Interviewer: This site on a Myxococcota GTP cyclohydrolase I combines a nonpolar helix face, strands bearing an aspartate, and a glycine-rich loop. How can a nanobody cover the greasy parts while satisfying the polar ones?

The target is: MTRRPADLDRATRAVEDFLDALGVPVSSDPELSETGRRVAEAFASDLLEGYALDPAVILGEATSSSASGLVVVTGIATTAMCPHHLLPASGVVHVGYLPGEKVVGLGAIARLVDCFARRLILQEDLGQRVVDALVAHLGARGAGAVVDLVPTCMTARGGRRHGSRAVTTAYAGVMAADASARQELLAAIAVAGGADGGAGGR

The starting nanobody is: QVQLVEYGGGSVQAGGYLRLSCVASGSDFESYIMGWYRQAPGKERELVASILYPDVTYYADSVKGRFTISRDNAKNTVYLQMNSLKPEDTAVYYCAANWLRNLSSRYWGQGTQVTVSS

This is the structural model for those sequences.
Amino acid sequence: MTRRPADLDRATRAVEDFLDALGVPVSSDPELSETGRRVAEAFASDLLEGYALDPAVILGEATSSSASGLVVVTGIATTAMCPHHLLPASGVVHVGYLPGEKVVGLGAIARLVDCFARRLILQEDLGQRVVDALVAHLGARGAGAVVDLVPTCMTARGGRRHGSRAVTTAYAGVMAADASARQELLAAIAVAGGADGGAGGR
Amino acid sequence: QVQLVEYGGGSVQAGGYLRLSCVASGSDFESYIMGWYRQAPGKERELVASILYPDVTYYADSVKGRFTISRDNAKNTVYLQMNSLKPEDTAVYYCAANWLRNLSSRYWGQGTQVTVSS
């Protein structure tokens, strides 16, 4: 489902009115003369573009496969917009699924993540929408996601964690019902990468 | 960068128990999958257990039901409770940390010896 087209002129004026109401000198500071337009364009074409994308179309590029083992795509660089204050949260998403009759390429998984991330969305809802789409639109037997975003809207390092967890997980299909499938995903993520970055032990 | 120090290794008789701990230095401990690996003489290092959350864990088949991994994020510490120990559990045990934001950034402790005598 795509949203109706953005009205960039109206959005530009709304941003200008918002800043003016806050006492920002948008009409008198030449460095701010384009802020309303730039915000409207960046939000519509980038930060909130997910509302214009359809996960079924993205996953419709799937190909038939007899593969039955876990497919894992790790390290998907992701930026989402927090709905509380319209501020970004950036980090990574790791996705795994157990194929049914079809698989997709790495690019489609990354586009699926962006489809849901580039919205006003909470981190745990992002993960859940990704895994639900893999079951619903790709026919995956199960899917799981680990989402690790760092929000800019909180003083996360000021001694207070946002909620009780900085990392969230989401599961669908057989991964929601079966702890062994979830454990397999954790193991695959834990050993991914291959190269060591630390001291000691090796 | 993360540095890991293991504690709690030692010698016990079969059927005994030990508790390993691993203290991590650095920030963002919550964004790491913490794990325990072991390496017996002449064998490859193998994953024993991993944890992201108390309900998101992995155990190798050889230790399921006997070992429990846990973590205390306030203390930057991960634990391995090892019960019903067997001689085949004898190995050097290594703490590992995998940063979710760059999985190639895997860090290891120096290892701690566990010896189980019959």
């Amino acid at each position: 489902m795509t949203r109706r087209p953005a009205d960039l002129d109206r959005a530009t004026r709304a941003v200008e009115d918002f800043l003016d109401a806050l006492g920002v000198p948008v009409s008198s500071d030449p460095e701010l003369s384009e802020t309303g337009r730039r915000v409207a364009e960046a939000f519509a074409s980038d930060l909130l573009e997910g509302y214009a994308l359809d996960p079924a179309v993205i996953l419709g590029e799937a190909t038939s496969s007899s593969a039955s083992g876990l497919v894992v795509v790790t390290g998907i660089a992701t930026t989402a917009m927090c709905p509380h204050h319209l501020l970004p949260a950036s980090g990574v998403v790791h996705v795994g699924y157990l194929p049914g009759e079809k698989v997709v390429g790495l690019g489609a998984i990354a586009r699926l993540v962006d489809c849901f991330a580039r919205r006003l969305i909470l981190q745990e809802d992002l993960g859940q929408r990704v895994v639900d789409a893999l079951v619903a639109h790709l026919g995956a037997r199960g899917a799981g996601a680990v989402v690790d975003l760092v929000p800019t809207c909180m003083t996360a390092r000021g001694g207070r964690r946002h909620g009780s967890r900085a990392v969230t997980t989401a599961y669908a299909g057989v991964m929601a019902a079966d702890a062994s499938a979830r454990q397999e995903l954790l193991a695959a993520i834990a050993v991914a990468g291959g190269a060591d970055g630390g001291a000691g032990g090796r | 960068q993360v540095q890991l120090v293991e504690y709690g290794g030692g010698s016990v008789q079969a059927g005994g128990y030990l508790r390993l701990s691993c203290v991590a230095s650095g920030s963002d401990f919550e964004s790491y999958i913490m794990g325990w690996y072991r390496q017996a003489p002449g064998k490859e290092r193998e994953l024993v257990a991993s944890i992201l959350y108390p309900d998101v864990t992995y155990y190798a088949d050889s230790v399921k039901g006997r070992f429990t991994i846990s973590r205390d994020n306030a203390k930057n510490t991960v634990y391995l409770q090892m019960n019903s120990l067997k001689p085949e559990d004898t190995a050097v045990y290594y703490c590992a940390a995998n940063w979710l934001r760059n999985l190639s950034s895997r860090y290891w402790g120096q290892g701690t010896q566990v010896t189980v005598s019959s």

Designer: Every structure and outcome here is a prediction, with no binding measurements behind it. Numbering runs sequentially along each chain, without an antibody scheme. Initially, binder I33, V56 and Y58 lie against the target helix, L100 and R101 meet the strands around target D148, and L103 bridges the two regions. Each candidate alters the best binder so far, the incumbent.

Interviewer: Binder L100 touches target V146, D148 and V167, and its backbone hydrogen-bonds to H94. How does L100→P look for binding?

Designer: Poor; predicted binding deteriorates sharply, and no reliable pose emerges. Proline lacks an amide hydrogen and constrains the backbone, so it may disrupt the bond to H94 or distort CDR3.

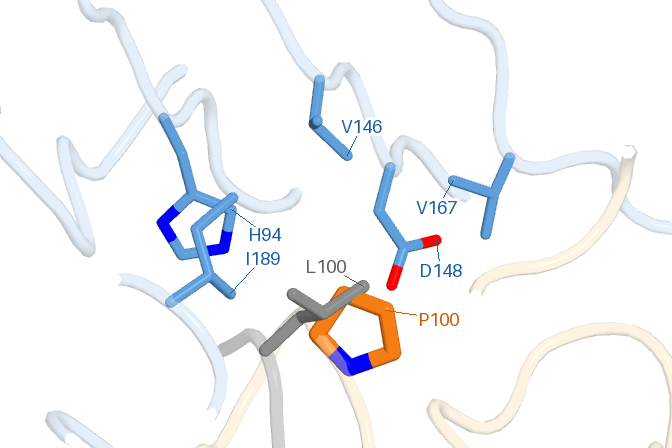
L100→P, with the old side chain gray, the new one orange, and target H94, V146, D148 and V167 blue. In every panel, a dashed line is a polar contact in that particular model; some don't hold up in repeat predictions, and the text doesn't count them.

Interviewer: Binder D28 has no steady partner, while Y58 rests on target Q183 and A187. Do D28→F and Y58→K cost us anything?

Designer: Yes, much of the predicted binding is lost, and the binder's placement becomes uncertain. Lysine may cover the helix poorly compared with a ring, though either change could be responsible.

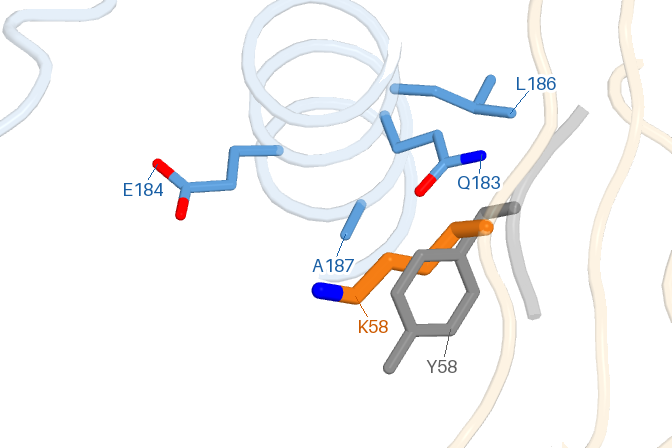
Y58→K beside target Q183, L186 and A187.

Interviewer: Binder E30 grazes target A166 and V167, S31 hydrogen-bonds to D148, S50 brushes L186 and A190, and S105 has no steady contact. How would you describe the impact of E30→S, S31→H, S50→A and S105→K?

Designer: Positive, most likely, and this becomes the incumbent. H31 keeps the hydrogen bond and adds packing against D148 and V167. A50, L52 and Y58 settle against target L186, although L52 and Y53 lose their hold on V167. S30 only grazes V167, and K105 stays free. Fuller packing may explain the gain, but no change is isolated.

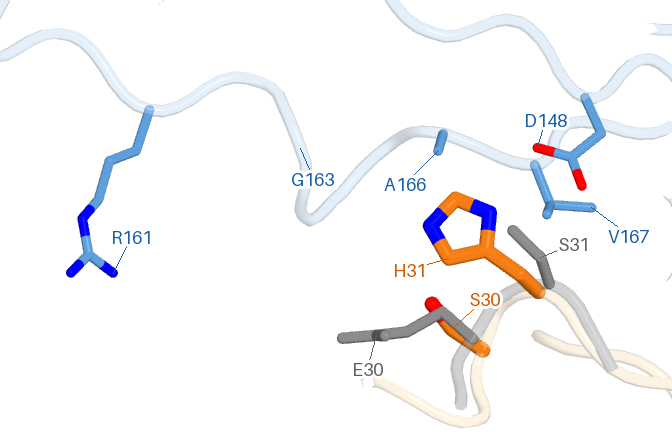
S31→H and E30→S near target D148, A166 and V167.

Interviewer: Binder I33 covers target L186, I189 and A190, Y58 covers Q183, L186 and A187, Y53 skims V167, and D28 is free. Do D28→M, I33→A, Y53→W and Y58→I make the binder stick better?

Designer: No, modelled binding is far worse, with no dependable pose. Shrinking two side chains on the helix plausibly removes support, though the bulky tryptophan could also interfere.

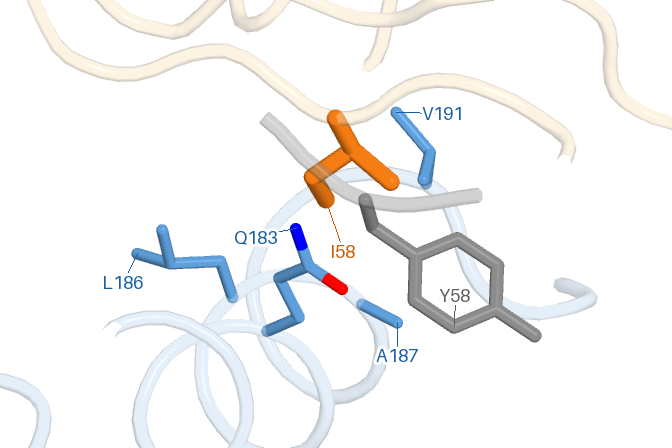
Y58→I beside target Q183, L186 and A187.

Interviewer: Binder A50 touches target L186, L52 touches V146 and L186, and T57's backbone bonds to Q183. R101 lies against V92 and V150 and forms a salt bridge with D148. Explain briefly how A50→Y, L52→F, T57→M and R101→I change binding.

Designer: They erode it severely in the prediction, leaving no trustworthy arrangement. Isoleucine cannot keep the salt bridge, and two new rings may crowd L186.

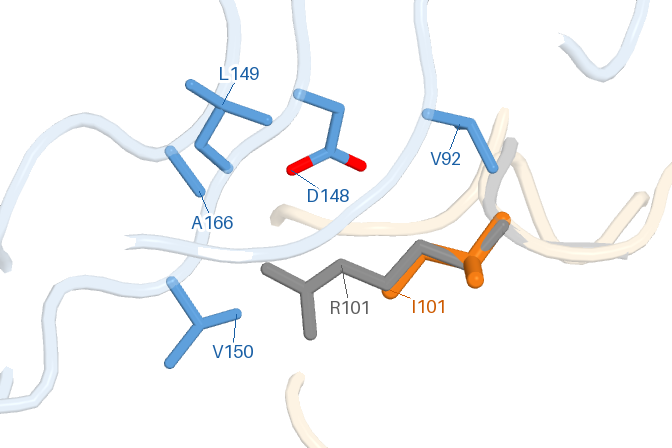
R101→I near target V92, D148 and V150.

Interviewer: Back to binder L100, which contacts target H94, V146, D148 and V167. Does L100→I improve binding?

Designer: No, it's predicted to be roughly neutral, so the incumbent stays. I100 keeps the backbone bond to H94 and the packing against D148 and V167, losing V146. A similarly sized nonpolar residue apparently serves, provided it leaves the backbone as it is, which proline would not.

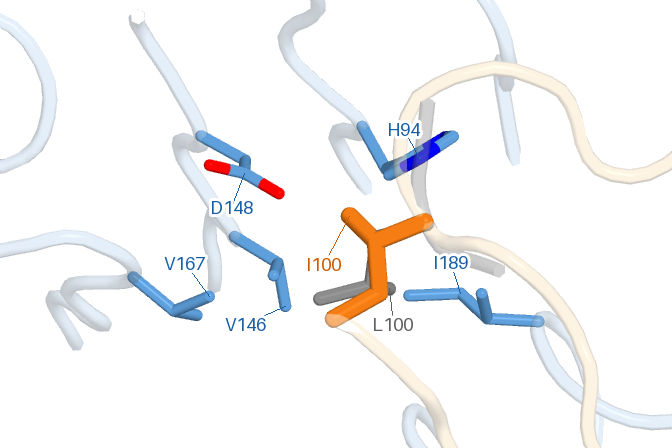
L100→I among target H94, V146, D148 and V167.

Interviewer: With binder I33 on target L186, I189 and A190, and L100 on the strands, how do I33→A and L100→A look?

Designer: Very poor; computed binding falls steeply and the pose is unresolved. Alanine can still make backbone bonds, so lost nonpolar bulk is the likelier cause, at either position or both.

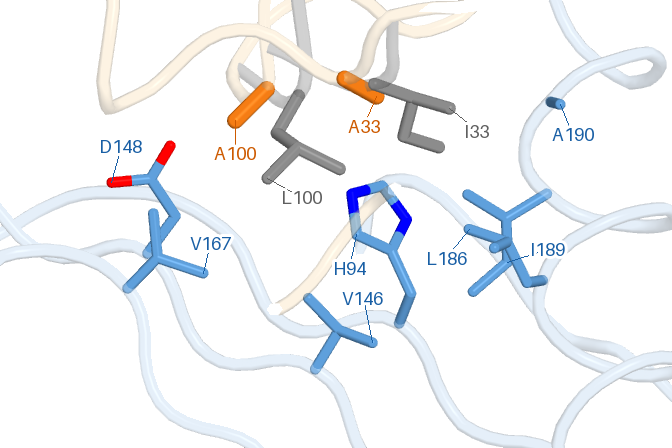
L100→A and I33→A laid onto the earlier pose, with target V146, V167, L186 and I189.

Interviewer: Binder Y58 sits on the helix, R101 pairs with target D148, S104 brushes G193 through A195, and R106 bonds to A190's backbone. Is there a cost to Y58→I, R101→Y, S104→N and R106→M?

Designer: Yes, a large predicted loss, with no credible complex. Removing both arginines sacrifices a salt bridge and a hydrogen-bond donor, which may compound the loss of the ring at 58.

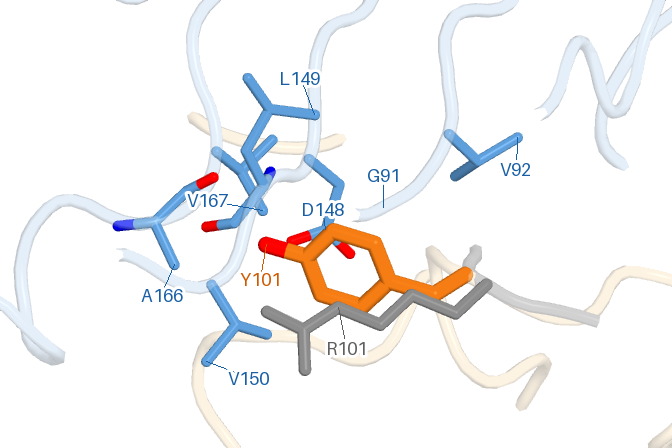
R101→Y laid onto the earlier pose, near target V92, D148 and V150.

Interviewer: Binder L52 and V56 share target L186, with L52 also reaching V146, while N98 and R106 bond to A190's backbone. What is the impact of L52→Q, V56→P, N98→D and R106→L?

Designer: Strongly negative, most likely, and the binder finds no clear seat. Glutamine brings polarity to a greasy patch, and neither aspartate nor leucine offers a side-chain donor to a backbone carbonyl. Any of these could contribute, as could the proline.

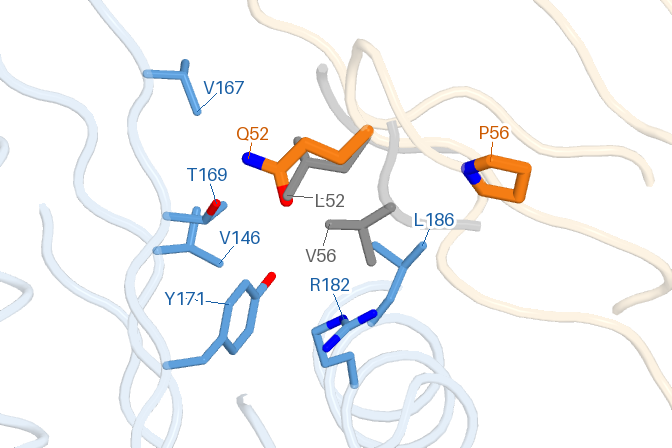
L52→Q and V56→P laid onto the earlier pose, near target V146, V167 and L186.

Interviewer: Binder D28 is free, and L52 spans target V146 and L186. Would D28→R with L52→F make it stick better?

Designer: No, expected binding is much worse. R28 finds no partner, while F52 leaves V146 to lie on L186, I189 and A190. Binder Y59 and L100 gain contacts, but I33 loses L186, and H31 loses its D148 bond and V167 packing. The ring may displace I33 and shift the interface, although a charge effect from R28 remains possible.

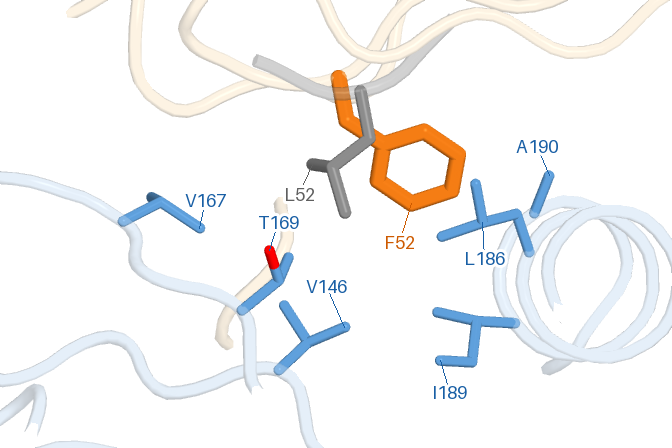
L52→F among target V146, L186, I189 and A190.

Interviewer: Binder H31 holds target D148 and V167, A50 and L52 meet L186, and N98 bonds to A190. What do H31→R, A50→S, L52→I and N98→L do?

Designer: They greatly erode modelled binding, and no pose is convincing. Leucine cannot make asparagine's side-chain hydrogen bond, and arginine may fit poorly where histidine sits, but the effects cannot be separated.

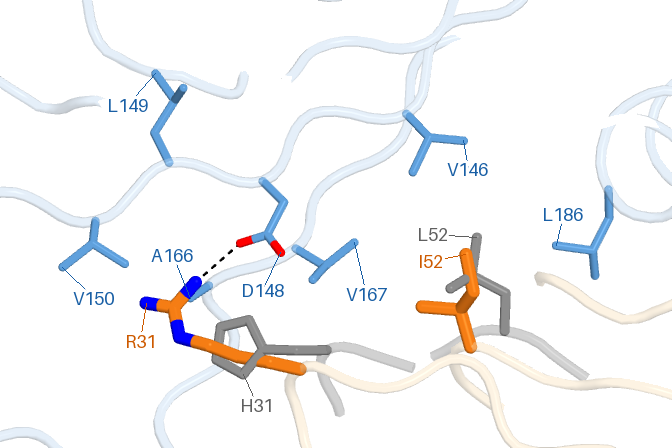
H31→R and L52→I near target V146, D148, V167 and L186.

Interviewer: Binder L103 nestles among target T74, H94 and I189, while A50 meets L186, R101 meets D148, and R106 meets A190. Do A50→Y, R101→I, L103→N and R106→S improve binding?

Designer: No, they make predicted binding far worse, with no settled placement. Losing both arginines while putting an amide into leucine's niche probably weakens several anchors together, and tyrosine may be too large at 50.

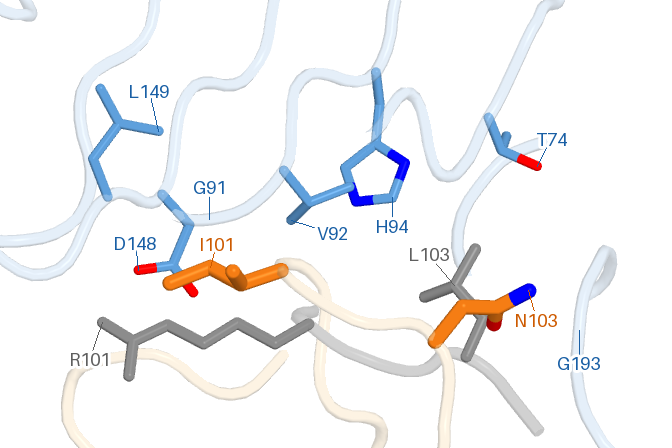
L103→N and R101→I laid onto the earlier pose, near target T74, V92, H94 and D148.

Interviewer: Binder H31 engages target D148 and V167, A50 touches L186, Y53 skims V167, and N98 bonds to A190. How do H31→S, A50→S, Y53→S and N98→K look?

Designer: Poor; computed binding deteriorates. K98 bonds to the backbones of A190 and A192, but S31 keeps only its hydrogen bond, S50 hardly reaches L186, and S53 has no steady partner. Binder R101 also comes near target R165, a like charge. Thinner packing and repulsion may outweigh the added bond.

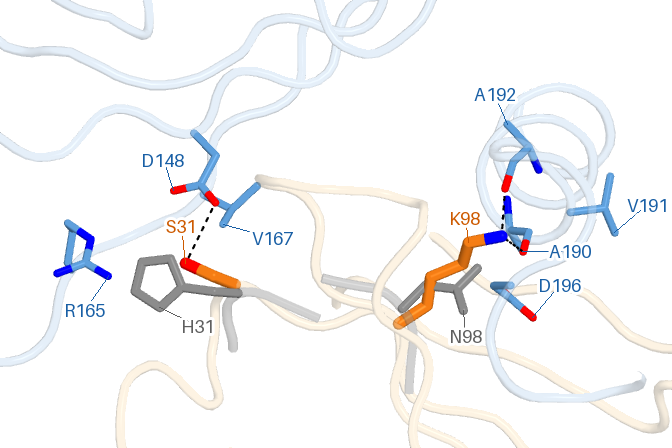
N98→K and H31→S with target D148, V167, A190 and A192.

Interviewer: Binder L52 and Y58 both cover target L186, S104 grazes the glycine-rich loop, and R106 bonds to A190. Do L52→R, Y58→G, S104→N and R106→L cost anything?

Designer: Yes, binding is expected to drop heavily, and the contacts cannot be assigned with confidence. Arginine would put a charge between target V146 and L186, while glycine would leave part of the helix uncovered.

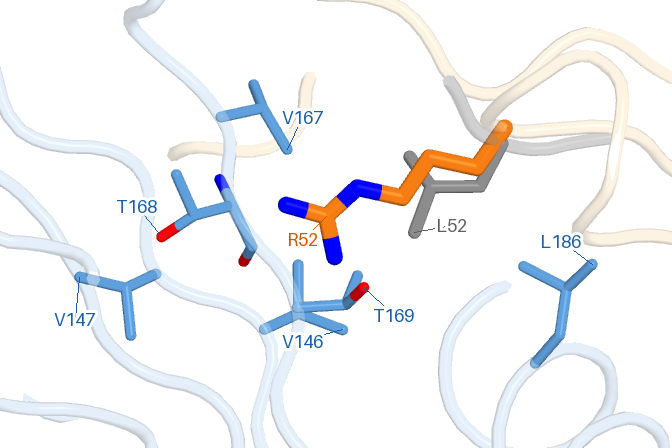
L52→R laid onto the earlier pose, near target V146, V167 and L186.

Interviewer: Binder N98 bonds to target A190's backbone, and S104 only brushes G193 through A195. How would you describe the impact of N98→Q and S104→K?

Designer: Positive, by the prediction, and both are carried forward. Q98 keeps the bond and also presses against A190, while K104 rests on G193. Binder Y53 and W108 gain target A166 and R202 respectively, as L47, A50 and Y58 each shed a helix contact. Longer side chains may reach the helix end and loop better, though the credit cannot be divided.

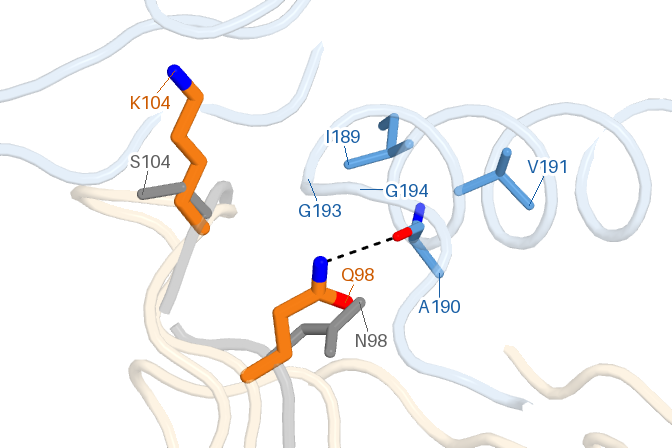
N98→Q and S104→K beside target A190, G193 and G194.

Interviewer: Binder Y53 now lies against target A166 and V167. Does Y53→L make the binder stick better?

Designer: Yes, predicted binding improves, giving a new incumbent. L53 only skims V167 and T169, so its own contacts don't explain the gain. The smaller residue may let others resettle: binder L52 gains V167, L47 regains A187 and Y58 regains Q183, although L52 and Y58 release L186 and W108 releases R202.

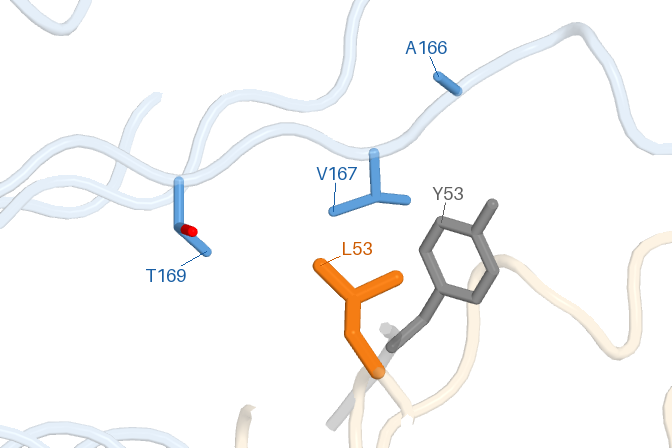
Y53→L near target A166, V167 and T169.

Interviewer: Binder Y58 covers target Q183 and A187, and L103 touches T74, H94, I189 and A192. Briefly, how do Y58→D and L103→F change binding?

Designer: They erode computed binding badly, leaving the pose in doubt. Aspartate replaces a broad ring with a small charged group, and phenylalanine may overfill leucine's niche. Either could suffice.

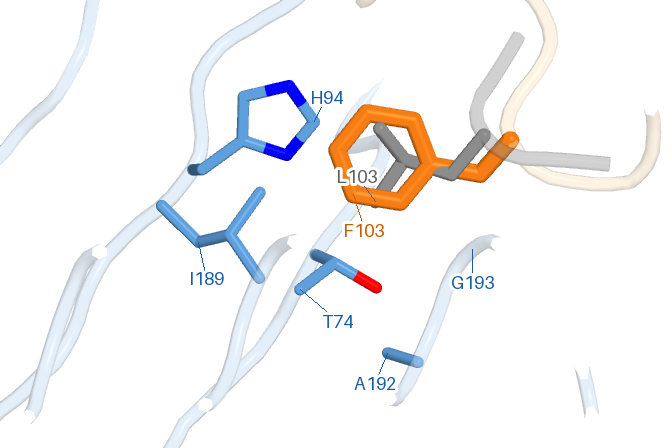
L103→F among target T74, H94, I189 and A192.

Interviewer: With binder L103 in that same niche and D28 still free, do D28→Y and L103→H improve binding?

Designer: No, modelled binding is far worse. Y28 makes no steady contact. H103 hydrogen-bonds to T74 and still touches H94, but loses I189 and A192. Binder Q98 trades its bond to A192 for one to I189, and R106 loses its bond to V191. The polar contact seems a poor exchange for nonpolar packing, though Y28 may contribute.

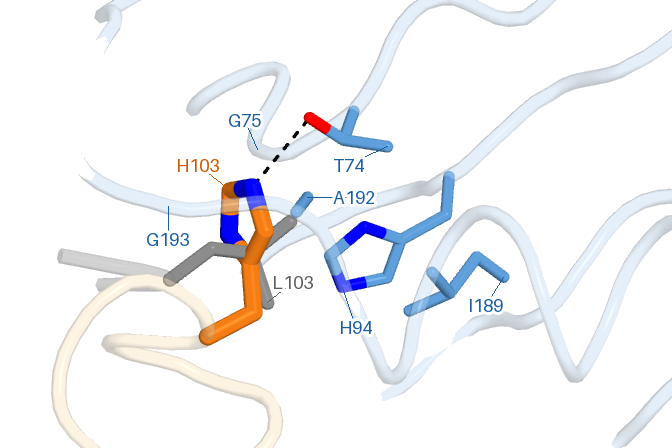
L103→H among target T74, H94, I189 and A192.

Interviewer: Which design comes out best overall?

Designer: The incumbent carrying E30→S, S31→H, S50→A, Y53→L, N98→Q, S104→K and S105→K. It is predicted to bind far better than the start, with a confidently modelled interface.

Its sequence is: QVQLVEYGGGSVQAGGYLRLSCVASGSDFSHYIMGWYRQAPGKERELVAAILLPDVTYYADSVKGRFTISRDNAKNTVYLQMNSLKPEDTAVYYCAAQWLRNLKKRYWGQGTQVTVSS

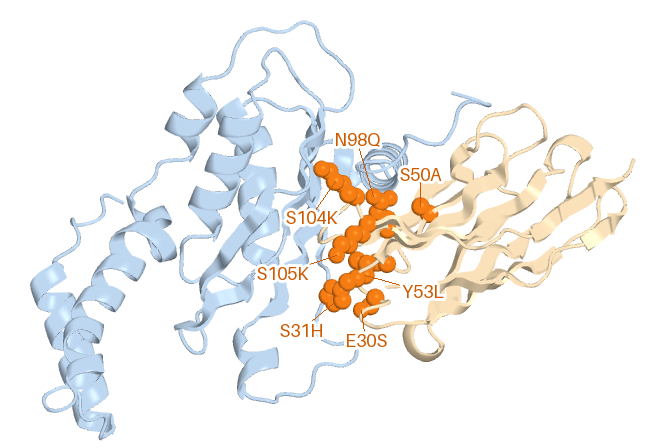
The final complex, with the target pale blue, the binder pale orange, and side chains that differ from the start as orange spheres.

Interviewer: So what does this target want from a binder?

Designer: The predictions favor medium-sized aliphatic side chains on its nonpolar surfaces: binder I33 on the helix, L52 on target V146 and V167, leucine or isoleucine at 100 with its backbone bonded to H94, and L103 reaching I189. Binder V56 and Y58 extend the helix coverage, and leucine is preferred to tyrosine at 53. Around that core, they favor H31 and R101 engaging target D148, Q98 and R106 donating hydrogen bonds to the backbone from A190 to A192, and K104 against G193.

They argue against proline at 100. Less certainly, because those changes come in groups, they also disfavor rings or polar groups at 52 and 103, alanine at 33 and 100, tyrosine at 50, and giving up Y58, R101 or R106.